Changing a nanobody's interface with a VOC domain-containing protein

The starting design is a nanobody (VHH) that sets all three of its binding loops, the CDRs, against a VOC domain-containing protein. Every structure and outcome here is computed rather than measured, with effects on binding assessed from models of the complex.

Target: MTMSDDILLNVADPGASARFYAGLLGRRPLEAGPDHAVFLLAPGRTLSLWRGRGGAQVDVRMAAPAVVDQLHIDWWDRGARIVLPPSDMDCGHGFVARDPDGNCLRVYAA

Starting nanobody: EVQLVESGGGLVQPGGSLRLSCAASGFTFEDHNMYWVRQAPGKGLEWVSEIGFDGDTTKYADSVEGRFTISRDNAKNTLYLQMNSLRPEDTAVYYCAKYTFDFGSLLLSSDSRGQGTLVTVSS

In silico complex, binder last:
């Protein structure tokens, strides 16, 4: 079974970005090394950070609009930069956050 | 199955101190940030304090900063809250909670919260 909904982001400094994402996710990475880190997002879903140039745009689909709203509040409180606050988009209800490398995460529910 | 069991609550006079404990099992405690939340009578849940999985990062609500200290012992799978200079407005049921990033709020998941321990601050 191929993995689906896994997210891969390039970051200038995987160690620094691992600390940033550990803060947002509230957990230790599954793996960490000099050039990468891997976090569990949900069963069968991972976020991988690899050394490289950022600026990607990725989608993170959630189960329900209420989950999106709560995650926005939590990530705002944890220092994530909110580029677009929660609103109705073509893909559904969502917000957009940006990491220190300019990667944009569109968190939404259809 | 995640289990969180709070203890250490009780009746105390204003200005007094209590130490709450939370025994954790059913997950890898040392890999997770942990939280204390409280619910005063007739009110909603209020976030109180957070500690990172490594024990070095702590955060506090403005209402308790300087009076409460969160700590953890990863070898014993135990979370603590030292509460000093207690005030009547600290009266609440205190819960420890595990942050679960399955894209839900930690404050909305009953699988991520214990049964609570009552703290009553009254003269």
């Amino acid at each position: 079974m191929t993995m689906s909904d896994d997210i891969l982001l390039n970051v200038a400094d995987p160690g620094a970005s691992a600390r940033f994402y550990a803060g947002l996710l509230g957990r230790r990475p599954l793996e960490a090394g000099p050039d990468h880190a891997v976090f569990l997002l949900a069963p069968g879903r991972t976020l991988s950070l690899w050394r490289g140039r950022g600026g990607a745009q990725v989608d993170v689909r959630m189960a329900a609009p209420a989950v999106v709203d709560q995650l926005h509040i939590d990530w705002w409180d944890r220092g994530a930069r909110i580029v677009l606050p929660p609103s109705d988009m073509d893909c559904g209800h969502g917000f957009v956050a940006r990491d220190p490398d300019g990667n944009c995460l569109r968190v939404y529910a259809a | 199955e995640v289990q969180l069991v709070e203890s250490g609550g009780g009746l105390v006079q204003p200005g007094g101190s209590l130490r709450l404990s939370c025994a954790a099992s059913g997950f890898t405690f040392e890999d997770h940030n942990m939280y204390w939340v409280r619910q005063a009578p007739g009110k909603g849940l209020e976030w109180v304090s957070e500690i990172g999985f490594d024990g070095d990062t702590t955060k506090y609500a403005d209402s308790v900063e300087g009076r409460f200290t969160i700590s953890r012992d990863n070898a014993k799978n135990t979370l603590y809250l030292q509460m000093n200079s207690l005030r009547p407005e600290d009266t609440a049921v205190y819960y420890c909670a595990k942050y679960t990033f399955d894209f839900g709020s930690l404050l909305l998941s009953s699988d991520s919260r214990g049964q609570g321990t009552l703290v009553t601050v009254s003269s």

Residues are numbered sequentially along each chain, not by an antibody scheme. In CDR1, the backbones of E30 and D31 hydrogen-bond to target R28, D31 also forms a salt bridge with it, and N33 pairs backbones with target G26. In CDR2, F53 rests on target A22, R27 and R28, while E50 pairs with the positive charge of target R78. In CDR3, Y99 lies against target L25, G26 and D74, F101 against target L25, L41, L71 and W75, and F103 against target L41, R45, V60 and M62.

Each mutant is made from and compared with the incumbent, the best design so far. All changes are in the nanobody.

1. What do D31Y, N33T and F53E do together? Prediction: The mutant ranks far lower, and the starting design stays. It has no reliable pose, but losing both the acid that pairs with target R28 and the ring beside it is a plausible cause.

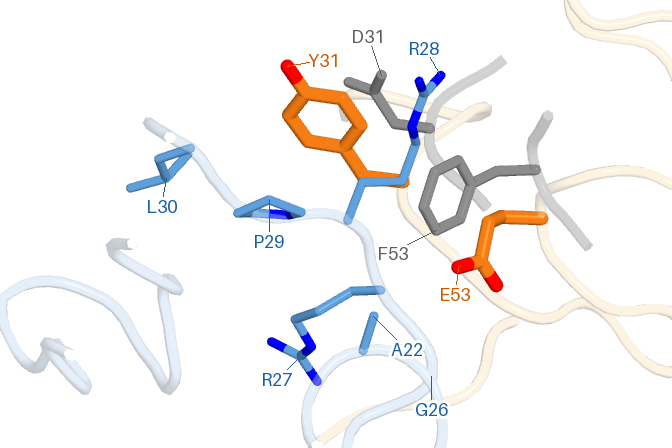
D31Y and F53E near target A22 and G26 to L30, with old side chains gray, new ones orange and target residues blue. Dashes in these pictures mark polar contacts in a single prediction; the text counts only contacts that most of the models share.

2. How do D31E, H32D and Y35E fare? Prediction: Predicted binding is far weaker. E31 keeps the charge that suited target R28 but is longer, while the other changes put acids at positions with little or no target contact. The placement is too uncertain to show which matters.

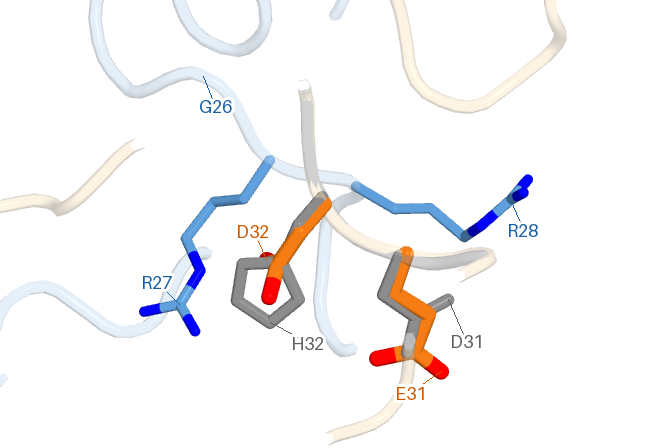
D31E and H32D, overlaid on the incumbent's pose, near target G26, R27 and R28.

3. What about H32S, N33Q and Y99W? Prediction: This mutant underperforms badly in silico. N33 and Y99 both lay against target G26, so larger side chains may crowd that loop, though there is no dependable pose to check.

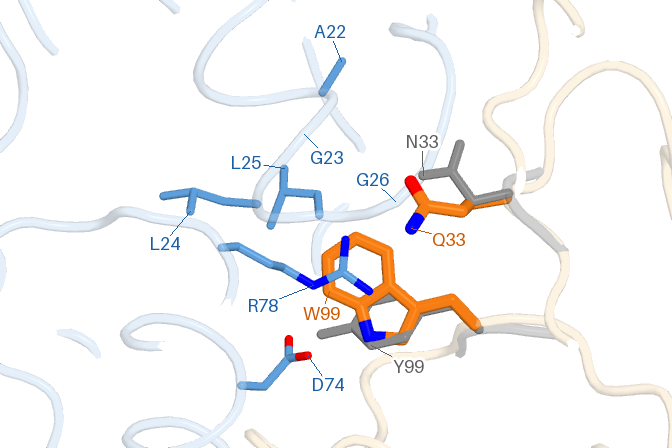
Y99W and N33Q, overlaid on the incumbent's pose, near target L25, G26, D74 and R78.

4. What follows from F53W and F101V? Prediction: The mutant ranks about the same and is not kept. W53 lies on target R28 and P29. V101 still touches target L25 and L71, loses L41 and W75, and adds backbone hydrogen bonds to L25 and R27. Binder N33 gains a hydrogen bond as E30 loses one, so gains and losses may balance.

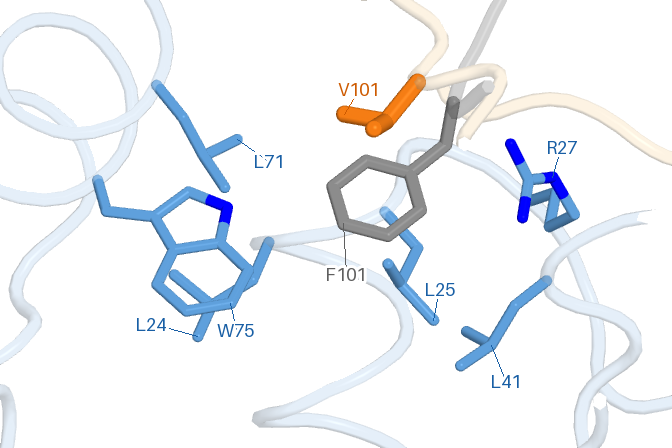
F101V among target L25, R27, L41, L71 and W75.

5. How do E50Y, F53E and D102G compare? Prediction: A much weaker binder is expected. No clear pose emerges, possibly because the salt bridge to target R78 and the aromatic contact with target A22, R27 and R28 go together.

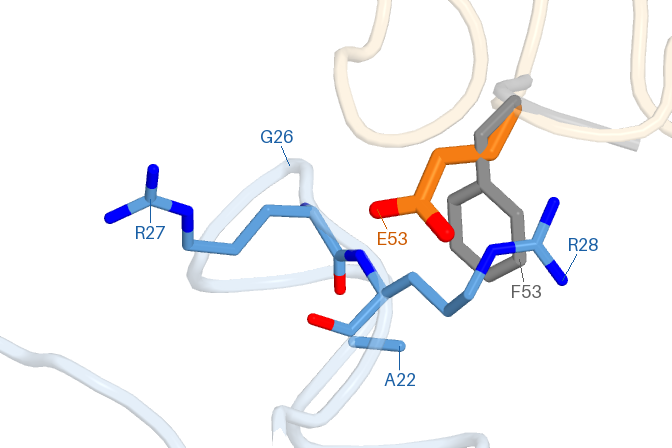
F53E, overlaid on the incumbent's pose, near target A22, R27 and R28.

6. What happens with E30D, F101V and G104A? Prediction: The mutant ranks lower, and its placement is uncertain. Valine offers the hydrophobic patch less surface, yet was tolerated in mutant 4, so the accompanying changes probably matter.

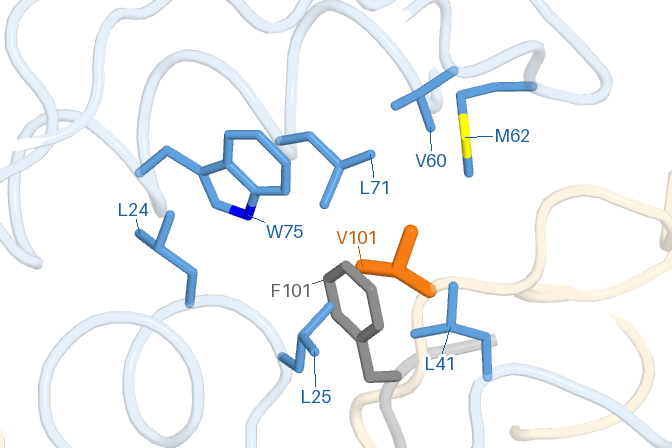
F101V near target L25, L41, L71 and W75.

7. And E50M with F53L? Prediction: Predicted binding is much weaker, with no trustworthy pose. Methionine cannot form a salt bridge with target R78, and leucine lacks the flat face that lay against target R27 and R28. Either loss could contribute.

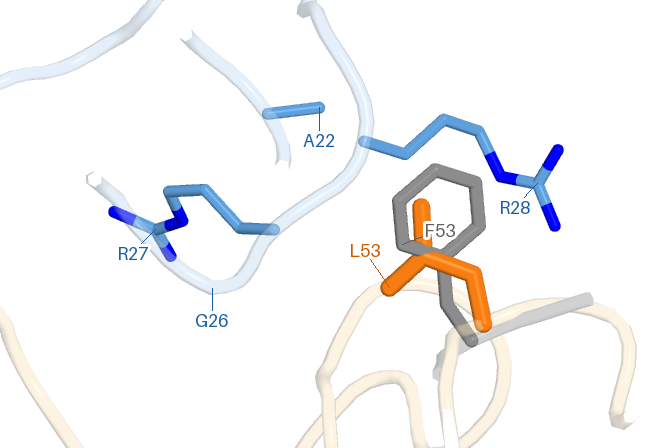
F53L, overlaid on the incumbent's pose, near target A22, R27 and R28.

8. What do N33S and F103Y bring? Prediction: The mutant performs about equally in silico, and the incumbent stays. S33 keeps the backbone pairing with target G26 and adds a side-chain hydrogen bond to it. Y103 holds no steady contact, suggesting that the packing of F103 is dispensable or compensated.

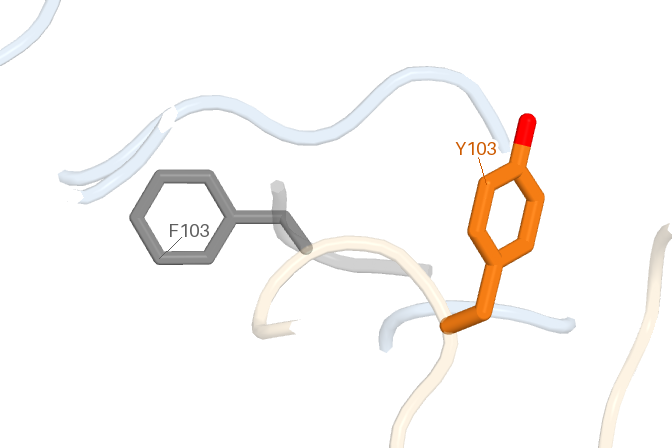
F103Y, with the old binder overlaid on the new pose and no target residue close enough to draw.

9. Where do Y35E, F53E and Y99I land? Prediction: They rank far lower. The pose is unresolved, but the mutant gives up rings that covered the target's G26 to R28 loop, which may be costly.

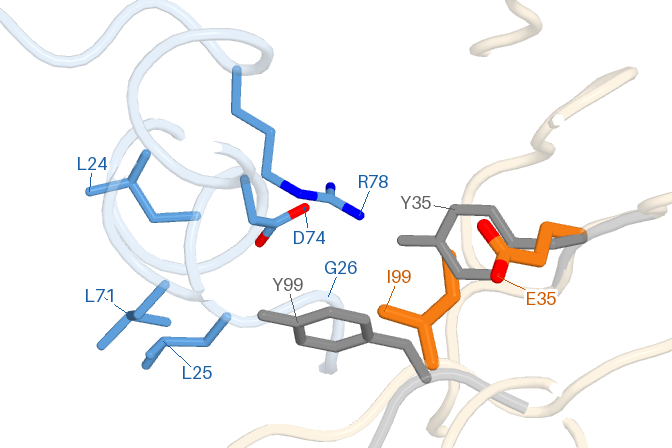
Y99I and Y35E, overlaid on the incumbent's pose, near target L25, G26, D74 and R78.

10. What comes of N33E, F101Q and F103M? Prediction: The mutant is expected to be a far weaker binder and cannot be placed reliably. Polar glutamine may be a poor match for target L25, L41, L71 and W75, although its effect is not isolated.

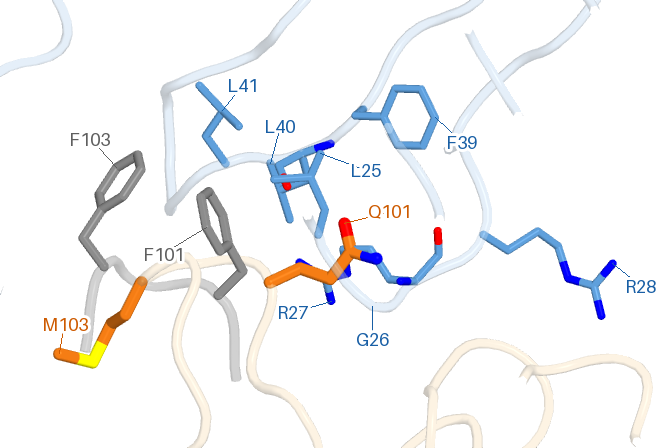
F101Q and F103M, overlaid on the incumbent's pose, near target L25 to R28 and F39 to L41.

11. How about N33D, F103Y and S105R? Prediction: The combination underperforms by a wide margin in silico. F103Y was tolerated in mutant 8, which casts suspicion on the new charges, but without a firm pose the contacts offer no explanation.

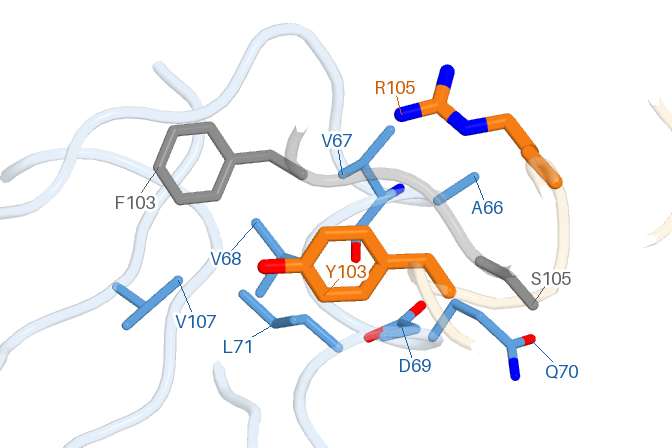
F103Y and S105R, overlaid on the incumbent's pose, near target A66 to L71.

12. What is the effect of D31T, F53D and F103I? Prediction: Predicted binding is far weaker, and the pose is uncertain. As in mutant 1, the binder loses both the D31 and F53 side chains that met target R28, a possible shared cause.

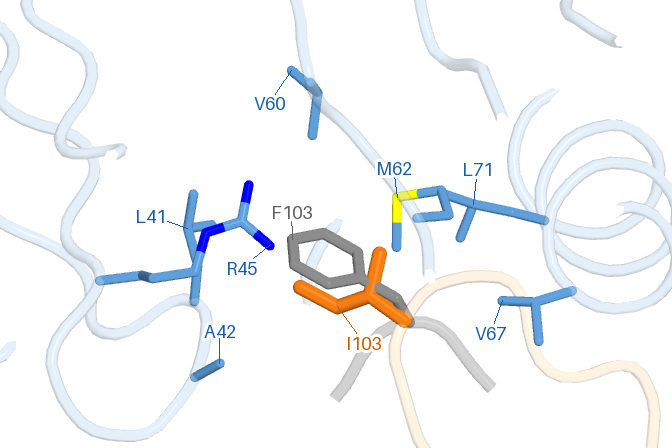
F103I, overlaid on the incumbent's pose, near target L41, R45, V60 and M62.

13. How do E30W, F53D and S105L perform? Prediction: The mutant ranks much lower, with no settled placement. An acid at binder position 53 might seem suited to the nearby target arginines, but the recurring pattern suggests that a ring serves better.

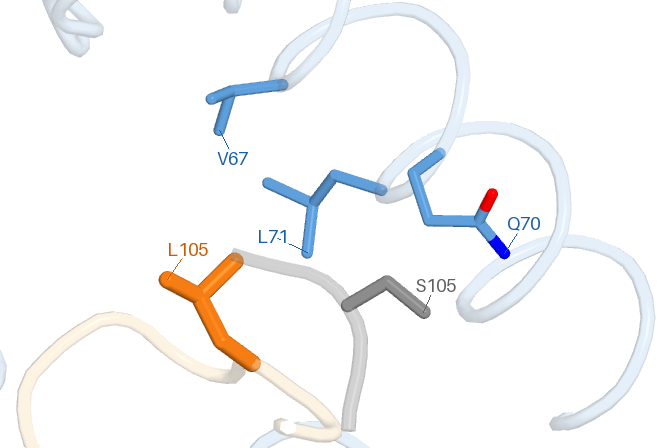
S105L, overlaid on the incumbent's pose, near target V67, Q70 and L71.

14. What happens with G52N and F103Y? Prediction: The mutant ranks far higher and becomes the incumbent. N52 makes no lasting contact, and Y103 only grazes target V67 and Q70. The pose shifts, however, giving binder D54 a salt bridge with target R28 and setting binder L106 against target Q70. The benefit therefore seems indirect. F103Y brought no gain in earlier combinations, so G52N or the pairing may be responsible.

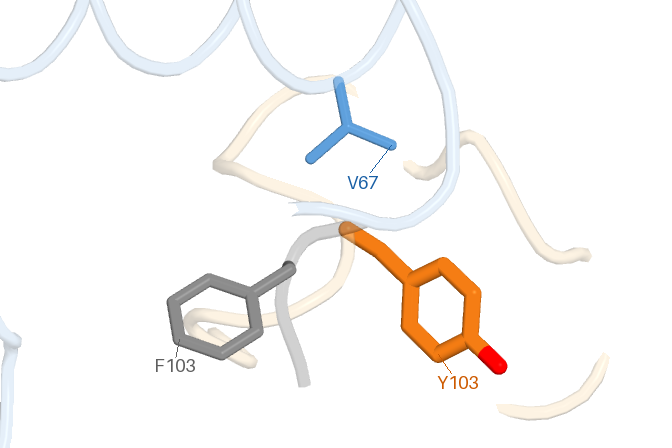
F103Y near target V67, with the old binder overlaid on the new pose.

15. What about H32Y, S105R and L108G? Prediction: This mutant outperforms the incumbent in silico and replaces it. Where H32 only brushed the target loop, Y32 lies against target R27 and hydrogen-bonds to it. R105 trades serine's hydrogen bonds to target Q70 and D74 for packing on both and salt bridges with D74 and D77, despite the like charge of target R78 nearby. Binder position 108 stays out of contact, while L106 now reaches target A66 and V67. Any of these changes could contribute.

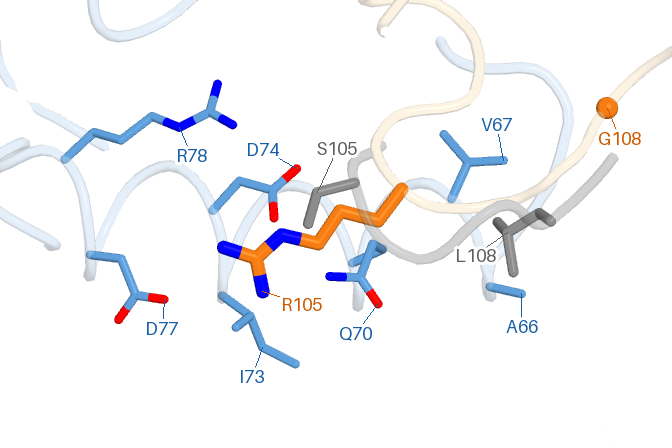
S105R and L108G with target A66, V67, Q70, D74, D77 and R78.

16. How do R105D and L106Y fare? Prediction: Predicted binding is weaker, so neither is kept. D105 loses the salt bridges and may be repelled by target D74 and D77. Y106 hydrogen-bonds to target Q70 but gives up A66 and V67, and binder K59 loses its hydrogen bond to the backbone of target D77.

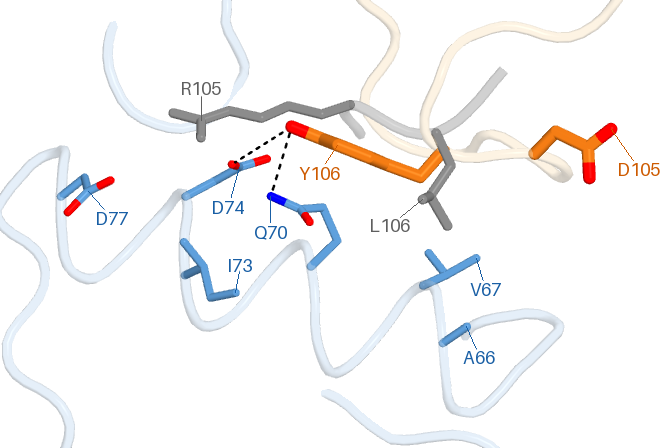
L106Y and R105D near target A66, V67, Q70, D74 and D77.

17. What do D31W and R105N do? Prediction: A far weaker binder is expected. W31 keeps the backbone pairing with target R28 and reaches L30, but forfeits the incumbent's salt bridges to target R27 and R28. N105 only skims target Q70 and D74, and binder L106 leaves target A66. Losing charge pairs in both regions may explain the drop.

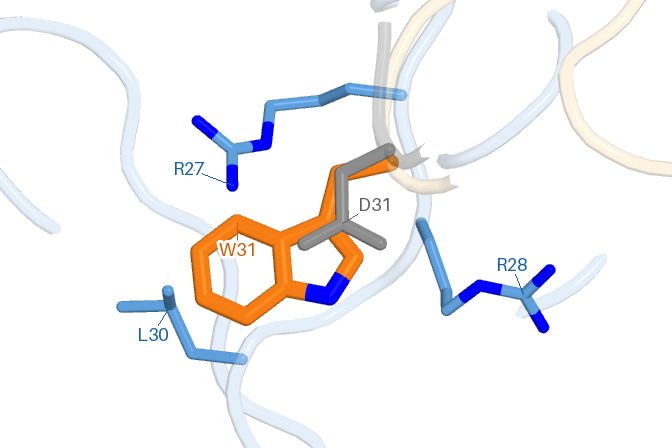
D31W beside target R27, R28 and L30.

18. What follows from F101T and D102L? Prediction: The mutant underperforms heavily in silico. In the incumbent, F101 touches target L25, L41, V60, M62, L71 and W75. T101 retains only L25 and L41, with a hydrogen bond to the L25 backbone. L102 fits against target L41 and M62 more closely than D102 did, but the pose shifts, and binder R105 and L106 lose packing on the helix. A small polar residue probably suits this hydrophobic patch poorly.

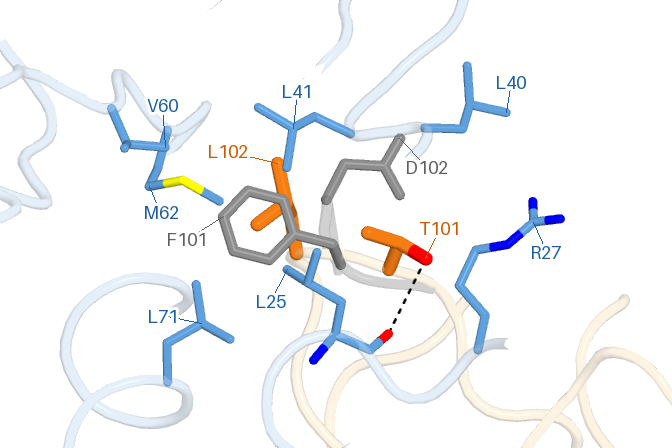
F101T and D102L among target L25, L41, V60, M62 and L71.

19. Where do D102G, Y103Q and R105T land? Prediction: They rank about level with the incumbent, which stays. Binder positions 102 and 103 remain peripheral. T105 loses the salt bridges, binder Y99 loses hydrogen bonds to target D74 and R78, and binder L106 leaves target A66. The contacts do not explain why this costs so little, but R105 appears not to be essential.

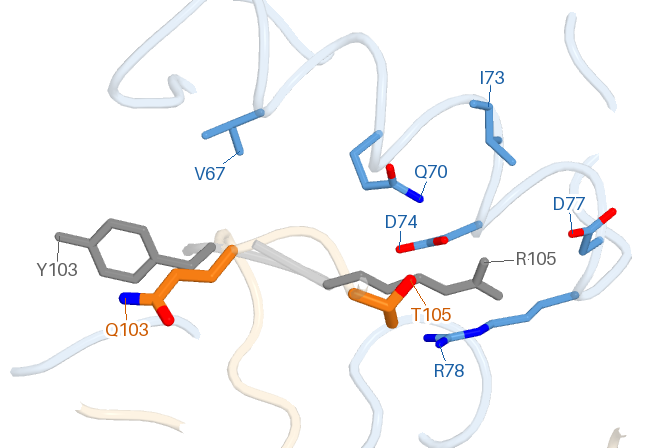
R105T and Y103Q near target V67, Q70, D74 and D77.

The best design overall is mutant 15, which carries H32Y, G52N, F103Y, S105R and L108G. It ranks far higher than the start, and its predicted interface is moderately confident.

Final nanobody: EVQLVESGGGLVQPGGSLRLSCAASGFTFEDYNMYWVRQAPGKGLEWVSEINFDGDTTKYADSVEGRFTISRDNAKNTLYLQMNSLRPEDTAVYYCAKYTFDYGRLLGSSDSRGQGTLVTVSS

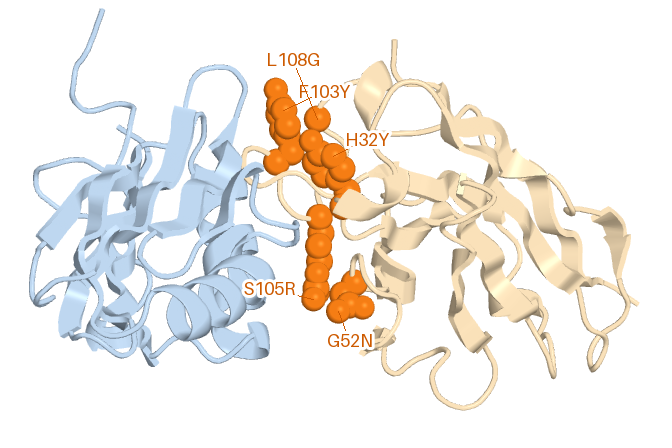
The final complex, with the target pale blue, the binder pale orange and side chains that differ from the start as orange spheres.

What does this target want from a binder? At the target's G26 to R28 loop, the predictions favor backbone pairing through binder positions 31 and 33, aspartates at 31 and 54 to meet the arginines, and aromatic rings at 32 and 53. The hydrophobic patch around target L25, L41, L71 and W75 suits a nonpolar residue at binder position 101, with phenylalanine covering it most fully. Along the target helix from A66 to R78, the favored design uses binder E50, K59, Y99, R105 and L106, although threonine at 105 is tolerated in one combination. Binder N52 and Y103 are worth keeping together despite making little contact, since they accompany the favored pose.

Because changes always came in groups, the warnings are inferences. The predictions disfavor replacing binder D31, E50 or Y99, putting an acid at 33, 53 or 105, and making 101 polar.